Study problems: an antibody against arsenate reductase

The target is arsenate reductase from Psittacicella, possibly one domain of the full protein. The binder is an antibody Fv, a heavy-chain variable domain (HC) paired with a light-chain variable domain (LC). Residues are numbered sequentially along each chain, not by an antibody scheme. Every structure and outcome below comes from computation; no experiment has checked any of them.

Target sequence: MTESITVYGIKTCTTVRLHIKVLKEQGFNVDFHDYLSQGVDKDKFTQALQDLGWDQVINLRARNFATLGAEAKEYFKQLAQTKNHEFDEKGFALVQEQPRIIKRPLVERNGHFQLN

Starting design, HC and LC: VH: DVQLQESGPSLVKPSQTLSLTCSVTGDSISSGFWSWIRKFPGNRLEYMGYVYIGDITFYNPSLKSRISITRDTSKNQYYLDLNSVTTEDTATYYCANADGEYWGQGTLVTVSA VL: DIVLTQSPATLSVTPGNSVSLSCRASQSIEDPLHWYQQKSHESPRLLIKYASHRESGIPSRFRGRGRGTRFRLSINSVETEDFGMYFCQQVRQLPFTFGGGTKLEIK

Computed backbone of the complex, before any changes:
């Protein structure tokens, strides 16, 4: 029985492409969700927050994070520092505008995002 | 901000298992993949492998299944075990994150009788 | 495995002059090639990722270019702190591989 994994990221990201390759070689059936062409799904992002938290879903060190305005950067830092797992409308709106700040890849297995 | 540090023995006898720890501060090892790389005398670098989320691993076939990379997310540490070492495994061992942005300082391991 | 061939093995330069280091891949890779500097007794330092993306904090005199099989690292107006080893690494496919290095030394 082939186990399915969904990988979320950006199609042109070489790290994401390599991770998909590795998972397929390990025997998984891999589905890919491209944030740029398919958008950021609210229900799946909410699940990712519940499983991982803002501190693990947002890449505070990304180039695209560094280009955010100071208020937006501080807002995400507060969400991350408090290890918040709850959906936040303002945070989600910012993510939809710049999905490149999401850690990539995020990996979903059996309806849950993985950290072990 | 992010720091990686290798720890473990500097001398290992042939046929024994080389065991190293990488301690990570400033980021969580729960996402992405975390690597071991070694540098032989003569400046040759070899990518040894990684551990990834869900404990998915990759090991360089050159190591002939002697390698195991594991992690403990509660300690924010990951580990290298290299079995049945020979003098050809003498090298400086580095831990590093996926993108190569952060490396540990390296630890020289000498395999000698 | 993808073999990376770096040339020259050693490059002697007077500070203030410019140099270009070569990395050639045994098969086409797109652009997932990284450049590292390693000075004596230090860990590798990432300079350039994805062939041309300079890392934060790396001086603008370091520039990468290339795609496919041929890649170059340029250093304009070499400074004394730039001497050391330079390695390329491909992360196109597993196992990831490194070039053999170029030693940049004072002329």
């Amino acid at each position: 029985m082939t186990e399915s994994i969904t990988v979320y990221g950006i199609k042109t990201c070489t790290t994401v492409r390599l991770h998909i390759k590795v998972l397929k070689e390990q025997g998984f059936n891999v589905d890919f969700h491209d944030y740029l062409s398919q958008g950021v799904d609210k229900d799946k992002f909410t699940q990712a927050l519940q499983d991982l938290g803002w501190d693990q879903v947002i890449n505070l060190r990304a180039r695209n994070f560094a280009t955010l305005g100071a208020e937006a950067k501080e807002y995400f830092k507060q969400l991350a520092q408090t290890k918040n797992h709850e959906f936040d409308e303002k945070g989600f709106a910012l993510v939809q505008e710049q999905p490149r700040i999401i850690k990539r890849p995020l990996v979903e297995r059996n309806g849950h995002f993985q950290l072990n | 901000d992010v720091q990686l540090q290798e720890s473990g023995p500097s001398l290992v006898k042939p046929s024994q298992t080389l065991s190293l720890t990488c301690s990570v501060t400033g980021d969580s090892i729960s996402s992405g993949f975390w690597s071991w790389i070694r540098k032989f005398p003569g400046n040759r670098l070899e990518y040894m492998g990684y551990v990834y989320i869900g404990d998915i691993t990759f090991y360089n076939p050159s190591l002939k299944s002697r390698i195991s990379i594991t992690r403990d997310t509660s300690k924010n540490q990951y580990y290298l075990d290299l079995n049945s070492v020979t003098t050809e495994d003498t090298a400086t061992y580095y831990c590093a994150n996926a993108d190569g942005e952060y490396w540990g300082q390296g630890t020289l391991v000498t395999v000698s009788a | 495995d993808i073999v990376l061939t770096q040339s020259p093995a050693t490059l002697s330069v007077t500070p203030g002059n410019s140099v270009s280091l070569s990395c050639r891949a045994s098969q086409s890779i797109e652009d997932p090639l990284h450049w590292y500097q390693q000075k004596s007794h230090e860990s590798p330092r990432l300079l350039i990722k994805y062939a041309s993306h300079r890392e934060s904090g790396i001086p603008s005199r370091f520039r990468g270019r290339g795609r496919g099989t041929r890649f170059r690292l340029s250093i304009n107006s070499v400074e004394t702190e730039d001497f050391g080893m330079y390695f390329c690494q491909q992360v196109r496919q597993l196992p990831f591989t490194f070039g053999g290095g170029t030693k940049l030394e004072i002329k």

In the starting model, the antibody sits over a helical stretch of the target, from Thr14 to Gln26, and reaches nearby loops and a strand. HC Asp27 forms salt bridges with target Arg61 and Lys103. HC Phe33 and HC Tyr52 pack on target His19, which HC Tyr52 also hydrogen-bonds. HC Tyr50 packs on target Val22, and HC Ile53 on target Val107 and Gln114. From the light chain, LC Tyr50 packs on target Thr14 and LC Phe96 on target Leu18.

Each trial mutates the template, meaning the best design so far. A mutation is kept only if the new design is predicted to be better.

Problem (trial 1): HC S31R puts a long, positively charged side chain in the first heavy-chain loop. The old Ser31 makes no steady contact with the target. What happens to predicted affinity?

Solution: It falls, and the template keeps Ser31. The model doesn't settle on a reliable placement for Arg31, so its contacts can't be described. One possible reason is charge: this loop faces a part of the target that includes Lys103, which would repel another positive group.

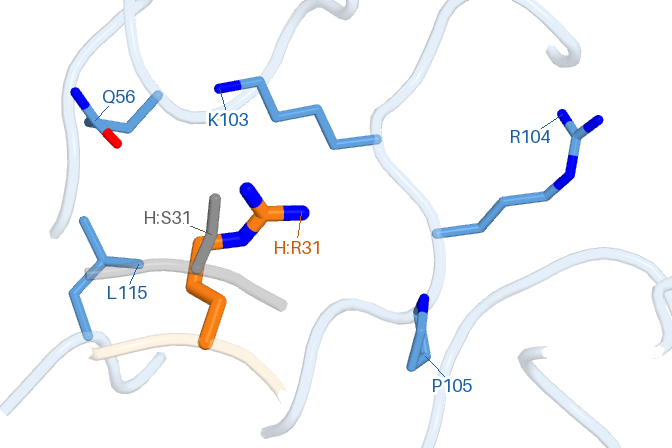
HC S31R near target Lys103, Arg104 and Leu115, with the old side chain in gray, the new one in orange and target residues in blue. Each close-up shows one of several predicted models, with close polar atoms joined by dashes; only those that persist from model to model count as bonds in the text.

Problem (trial 2): HC I56F and LC R92G are made together. HC Ile56, in the second heavy-chain loop, lightly brushes target Val22, Gln26 and Phe28. LC Arg92, in the third light-chain loop, has no steady contact. Does the pair help?

Solution: The pair underperforms the template in silico, and neither mutation is kept. No trustworthy arrangement emerges for either new residue, and the contacts leave the cause open. Because the two were changed together, neither can be singled out.

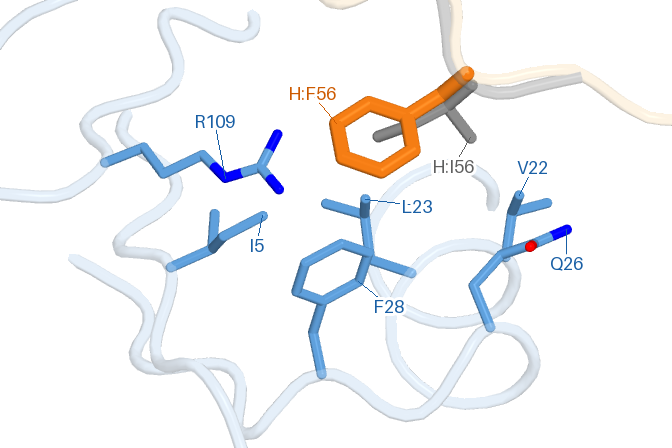
HC I56F near target Val22, Gln26 and Phe28, with the variant laid onto the earlier design's pose.

Problem (trial 3): LC F96I swaps an aromatic ring for a smaller, branched aliphatic side chain. Phe96, in the third light-chain loop, packs on target Leu18. Is Ile an adequate replacement?

Solution: Predicted affinity is lower with Ile96, so Phe96 stays. The new pose is too uncertain to read contacts from. Both residues are hydrophobic, so the likelier issue is size: Ile offers less surface to cover Leu18.

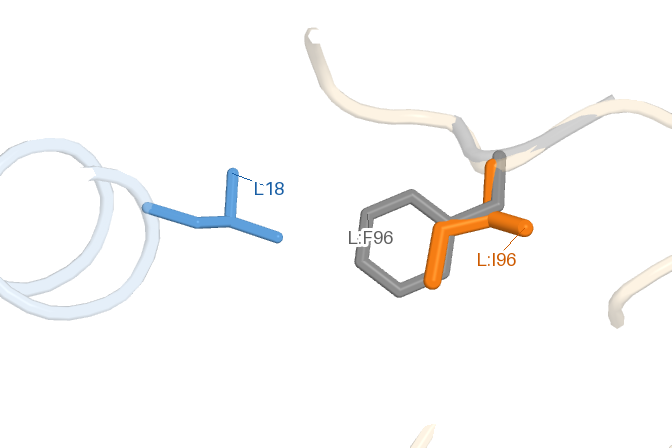
LC F96I beside target Leu18, with the variant laid onto the earlier design's pose.

Problem (trial 4): HC E101I and LC R54L each replace a charged residue with a greasy one. HC Glu101 is in the third heavy-chain loop and LC Arg54 in the second light-chain loop. Neither holds a steady contact with the target. How does the double mutant fare?

Solution: It underperforms the template in silico, and both charged residues remain. The new side chains have no dependable modelled position, and the old ones had no contacts to lose, so the result goes unexplained.

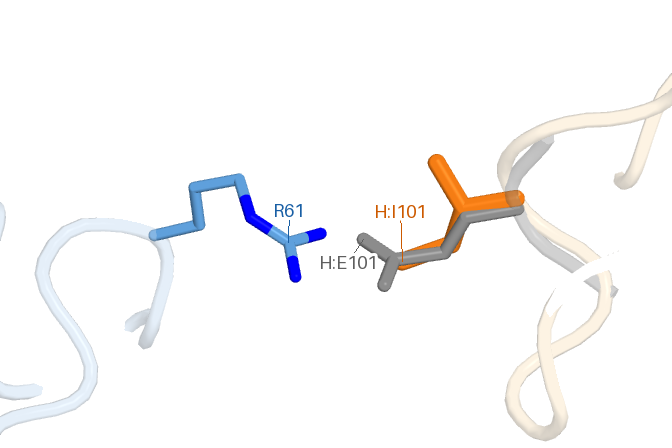
HC E101I near target Arg61, with the variant laid onto the earlier design's pose.

Problem (trial 5): LC R92Y and LC Q93R change neighbors in the third light-chain loop. Neither Arg92 nor Gln93 has a steady contact with the target. What does the pair do?

Solution: Predicted affinity rises, and both mutations enter the template. Tyr92 now packs on target Lys21 and hydrogen-bonds it through its backbone, while Arg93 only grazes Lys21 and Glu25. Elsewhere, the backbones of HC Ser30, Gly32 and Ile53 gain hydrogen bonds to target Asn116. An aromatic ring can lie well against a lysine side chain, which may help, but the two mutations aren't separated.

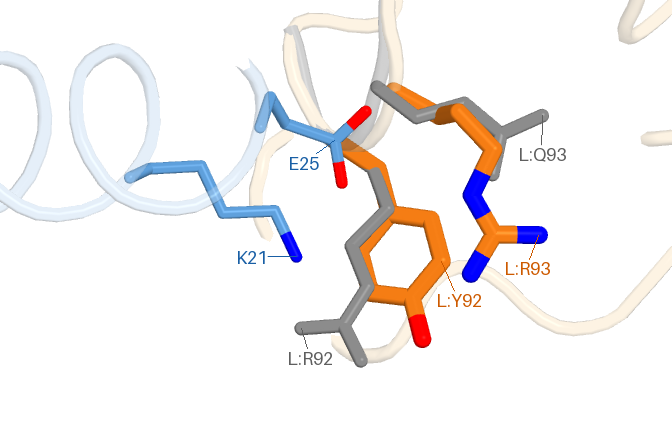
LC R92Y and LC Q93R near target Lys21 and Glu25, with the old binder laid onto the new pose.

Problem (trial 6): LC Y50Q and LC Y92W are tried together. Tyr50, in the second light-chain loop, packs on target Thr14 and Arg17, and its side chain hydrogen-bonds the backbone of Leu18. Tyr92 has the Lys21 contacts just described. Does the template gain?

Solution: No, its predicted affinity is higher than the variant's, so both tyrosines stay. Gln50 keeps only the packing on Thr14, while Trp92 repeats Tyr92's contacts with Lys21. Several heavy-chain hydrogen bonds to Asn116 vanish too. Losing the ring at position 50 is a plausible cause, though the pairing prevents a firm assignment.

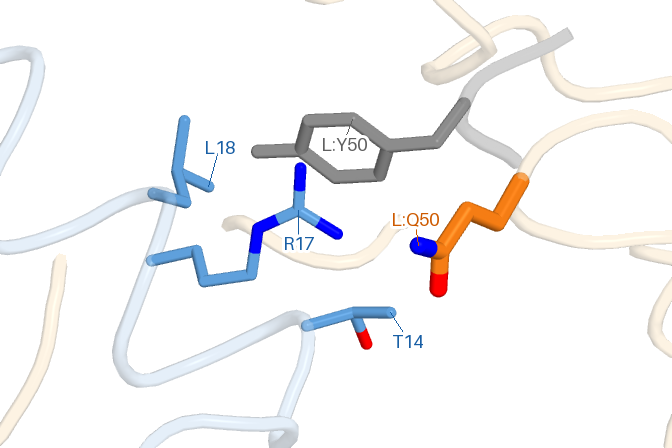
LC Y50Q near target Thr14, Arg17 and Leu18.

Problem (trial 7): LC P32E places a negative charge in the first light-chain loop, where Pro32 has no steady contact with the target. What follows?

Solution: The variant outperforms the template in silico, and Glu32 is carried forward. It forms salt bridges with target Arg17 and Lys21. The gain comes even though HC Phe33 loses its packing on His19 and two backbone hydrogen bonds to Asn116 disappear. This is a single mutation, so the likely reason is simple: a negative side chain meets two positive ones.

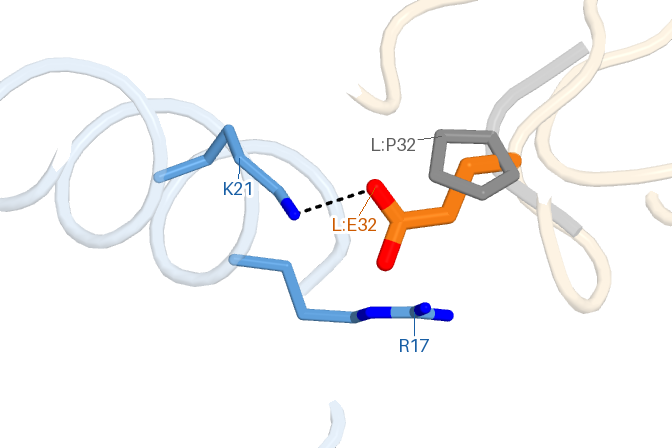
LC P32E near target Arg17 and Lys21.

Problem (trial 8): HC Y50Q and LC Y50E alter the tyrosine at position 50 of each chain. HC Tyr50 packs on target Val22 and hydrogen-bonds Gln26. LC Tyr50 packs on target Thr14 and Arg17. Can polar or charged side chains take over?

Solution: Predicted affinity falls sharply, and both tyrosines are retained. HC Gln50 merely grazes Val22. LC Glu50 packs on Thr14 and gains a salt bridge with Arg17, but LC Asp31 loses its own salt bridge with that same arginine. The new charge pair evidently doesn't make up for what the two rings supplied, though their shares of the loss are unknown.

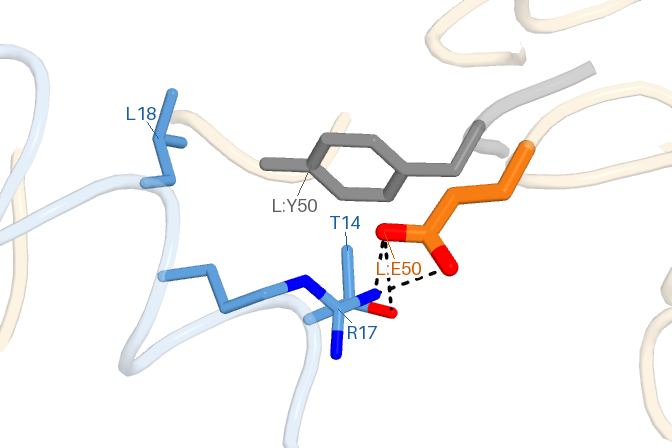
LC Y50E near target Thr14, Arg17 and Leu18.

Problem (trial 9): HC A98G and HC D99E fall side by side in the third heavy-chain loop. Ala98 lightly touches target Leu18. Asp99 packs on target Thr15 and hydrogen-bonds it. What does the pair do?

Solution: It outperforms the template in silico, so Gly98 and Glu99 are adopted. Gly98 still just touches Leu18. The longer Glu99 packs on Thr15 and Leu18 and hydrogen-bonds His19 instead of Thr15. HC Phe33 regains packing on His19, and HC Ile53 on Gln114. Glu's extra reach may contribute, but A98G isn't tested apart from it.

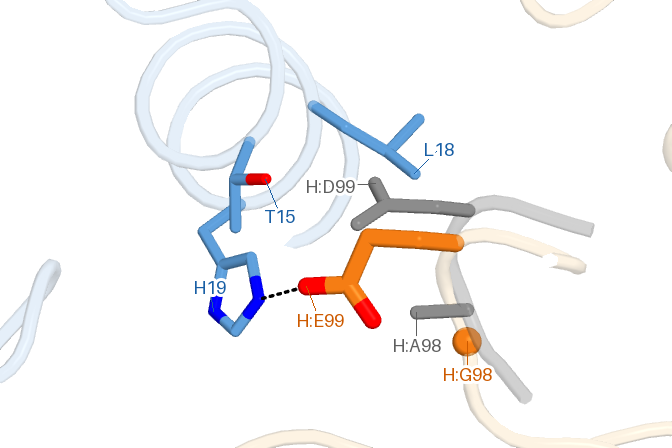
HC D99E and HC A98G near target Thr15, Leu18 and His19.

Problem (trial 10): HC I53Y puts a bulky aromatic residue in the second heavy-chain loop. Ile53 packs on target Val107 and Gln114. Does the larger ring improve matters?

Solution: Predicted affinity is lower, and Ile53 stays. Tyr53 packs on Asn116 and gives up both Val107 and Gln114. A compact hydrophobic side chain seems the better match for Val107 than a larger ring with a polar end.

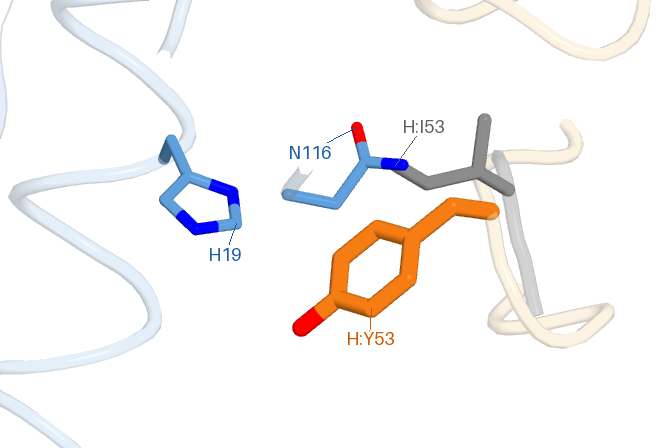
HC I53Y near target His19 and Asn116, with the old binder laid onto the new pose.

Problem (trial 11): HC I53V and LC V91G each trim a hydrophobic side chain. HC Ile53 still packs on target Val107 and Gln114, and LC Val91, in the third light-chain loop, packs on target Leu18. How costly is the trimming?

Solution: The variant underperforms the template by a wide margin in silico, and neither mutation is kept. HC Val53 barely meets Asn116, and LC Gly91 has only a backbone hydrogen bond to Lys21. The whole pose also shifts, and HC Glu99 trades His19 for Thr14 and Thr15. Less hydrophobic surface is a reasonable explanation, but the separate effects can't be told apart.

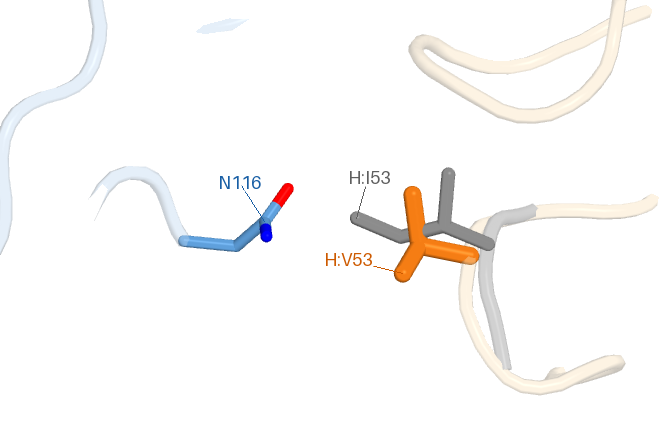
HC I53V near target Asn116, with the old binder laid onto the new pose.

Problem (trial 12): LC Y50S is made alone. Tyr50 packs on target Thr14 and Arg17 and hydrogen-bonds the backbone of Leu18 through its side chain. Can a small hydroxyl-bearing residue stand in?

Solution: Predicted affinity drops steeply, so Tyr50 stays. The model offers no placement of Ser50 firm enough to interpret. Serine keeps a hydroxyl but has no ring, so lost size and packing surface probably matter here.

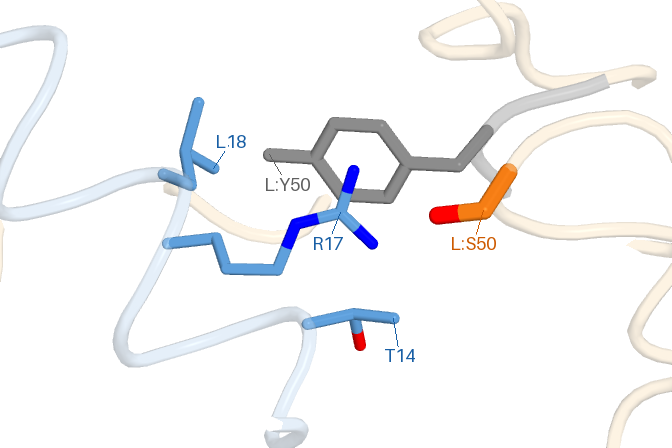
LC Y50S near target Thr14, Arg17 and Leu18.

Problem (trial 13): HC D55F replaces an acidic residue in the second heavy-chain loop with an aromatic one. Asp55 has no steady contact with the target. Does Phe find one?

Solution: It doesn't, and predicted affinity is essentially unchanged; the template keeps Asp55. Backbone hydrogen bonds from HC Ile29, Ser30 and Ile53 to Asn116 appear, without a predicted benefit. The position seems to lie too far from the target to matter much.

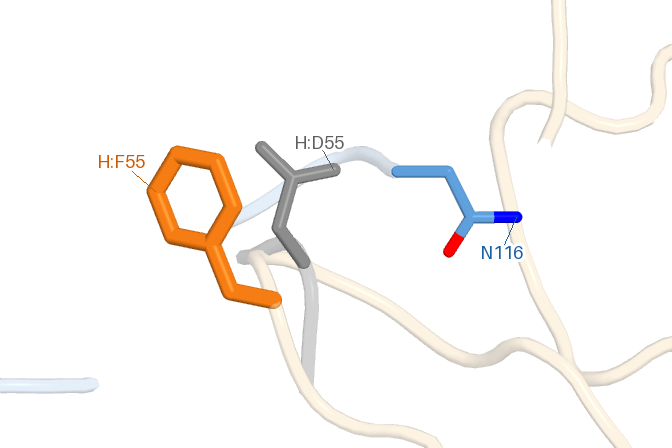
HC D55F near target Asn116.

Problem (trial 14): HC G32D and HC E99D are combined. Gly32, in the first heavy-chain loop, lightly touches target His19. Glu99 packs on target Thr15 and Leu18 and hydrogen-bonds His19. What does the swap achieve?

Solution: Predicted affinity rises, and both mutations join the template. Asp32 now hydrogen-bonds His19, while Asp99, the residue the starting design had here, packs on Thr15 and hydrogen-bonds it. Between them, the two acids cover both polar partners, which may explain the gain, though neither is tested alone.

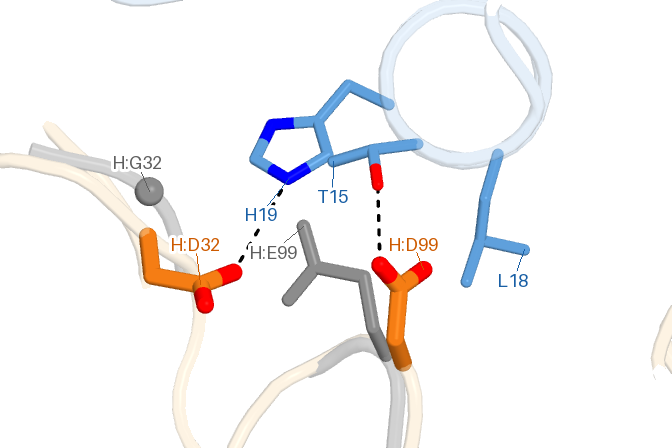
HC E99D and HC G32D near target Thr15, Leu18 and His19.

Problem (trial 15): LC L94F and LC F96T move the aromatic ring within the third light-chain loop. Leu94 packs on target Glu25, and Phe96 packs on target Leu18 and Val22. Is the new arrangement equivalent?

Solution: Far from it: the variant's predicted affinity is much lower, and the template stands. Phe94 does pack on Leu18 and Val22, but Thr96 has no steady contact, and LC Tyr50 loses its hydrogen bond to the Leu18 backbone. Small, polar Thr is probably a poor substitute at 96, although L94F may share the blame.

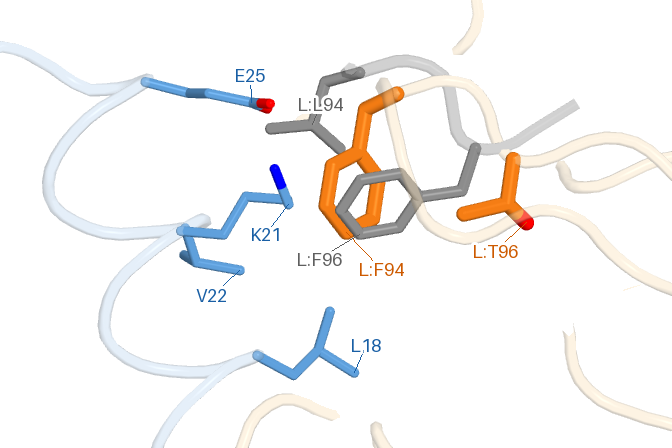
LC L94F and LC F96T near target Leu18, Val22 and Glu25.

The best design is therefore the one adopted in trial 14. It differs from the start by HC G32D, HC A98G, LC P32E, LC R92Y and LC Q93R, and its predicted affinity is far higher.

Final design, HC and LC: VH: DVQLQESGPSLVKPSQTLSLTCSVTGDSISSDFWSWIRKFPGNRLEYMGYVYIGDITFYNPSLKSRISITRDTSKNQYYLDLNSVTTEDTATYYCANGDGEYWGQGTLVTVSA VL: DIVLTQSPATLSVTPGNSVSLSCRASQSIEDELHWYQQKSHESPRLLIKYASHRESGIPSRFRGRGRGTRFRLSINSVETEDFGMYFCQQVYRLPFTFGGGTKLEIK

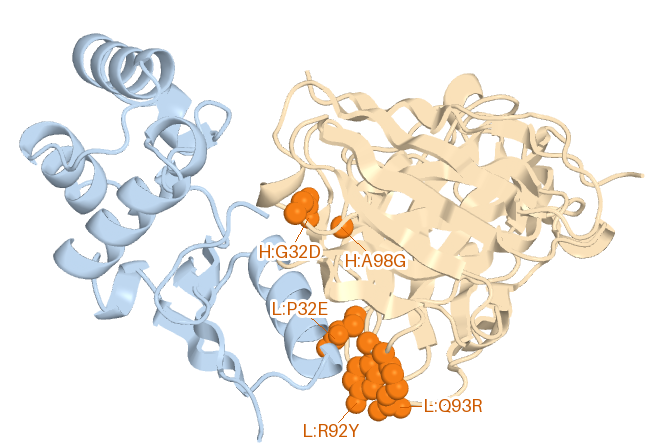
The whole final complex, with the target in pale blue, the binder in pale orange and the side chains that differ from the start as orange spheres.

What does this target want from a binder? The predictions favor a hydrophobic and aromatic core over Leu18 and Val22, ringed by acidic residues that meet the target's positive charges.

LC Tyr50 is the clearest requirement: Ser alone is much worse, and Gln and Glu also fail, though in pairs. LC 96 calls for Phe, since Ile alone does worse and Thr fails alongside L94F. HC 53 favors Ile over Tyr; Val is doubtful, having been tried only with LC V91G. HC Tyr50 appears valuable, but it was changed only together with LC Tyr50.

For charge, LC Glu32 has the firmest support, pairing with Arg17 and Lys21. In the final model, LC Asp31 also bridges Arg17, and HC Asp27 bridges Arg61 and Lys103. Acids at HC 32 and 99 suit His19 and Thr15, and Tyr at LC 92 suits Lys21, but these rest on paired mutations.

The predictions advise against shrinking the core side chains, replacing LC Tyr50 with a polar or charged residue, or adding Arg at HC 31. They also suggest that a new contact isn't enough by itself: LC Glu50 gains a salt bridge and HC Tyr53 finds Asn116, yet both designs are predicted to bind less well.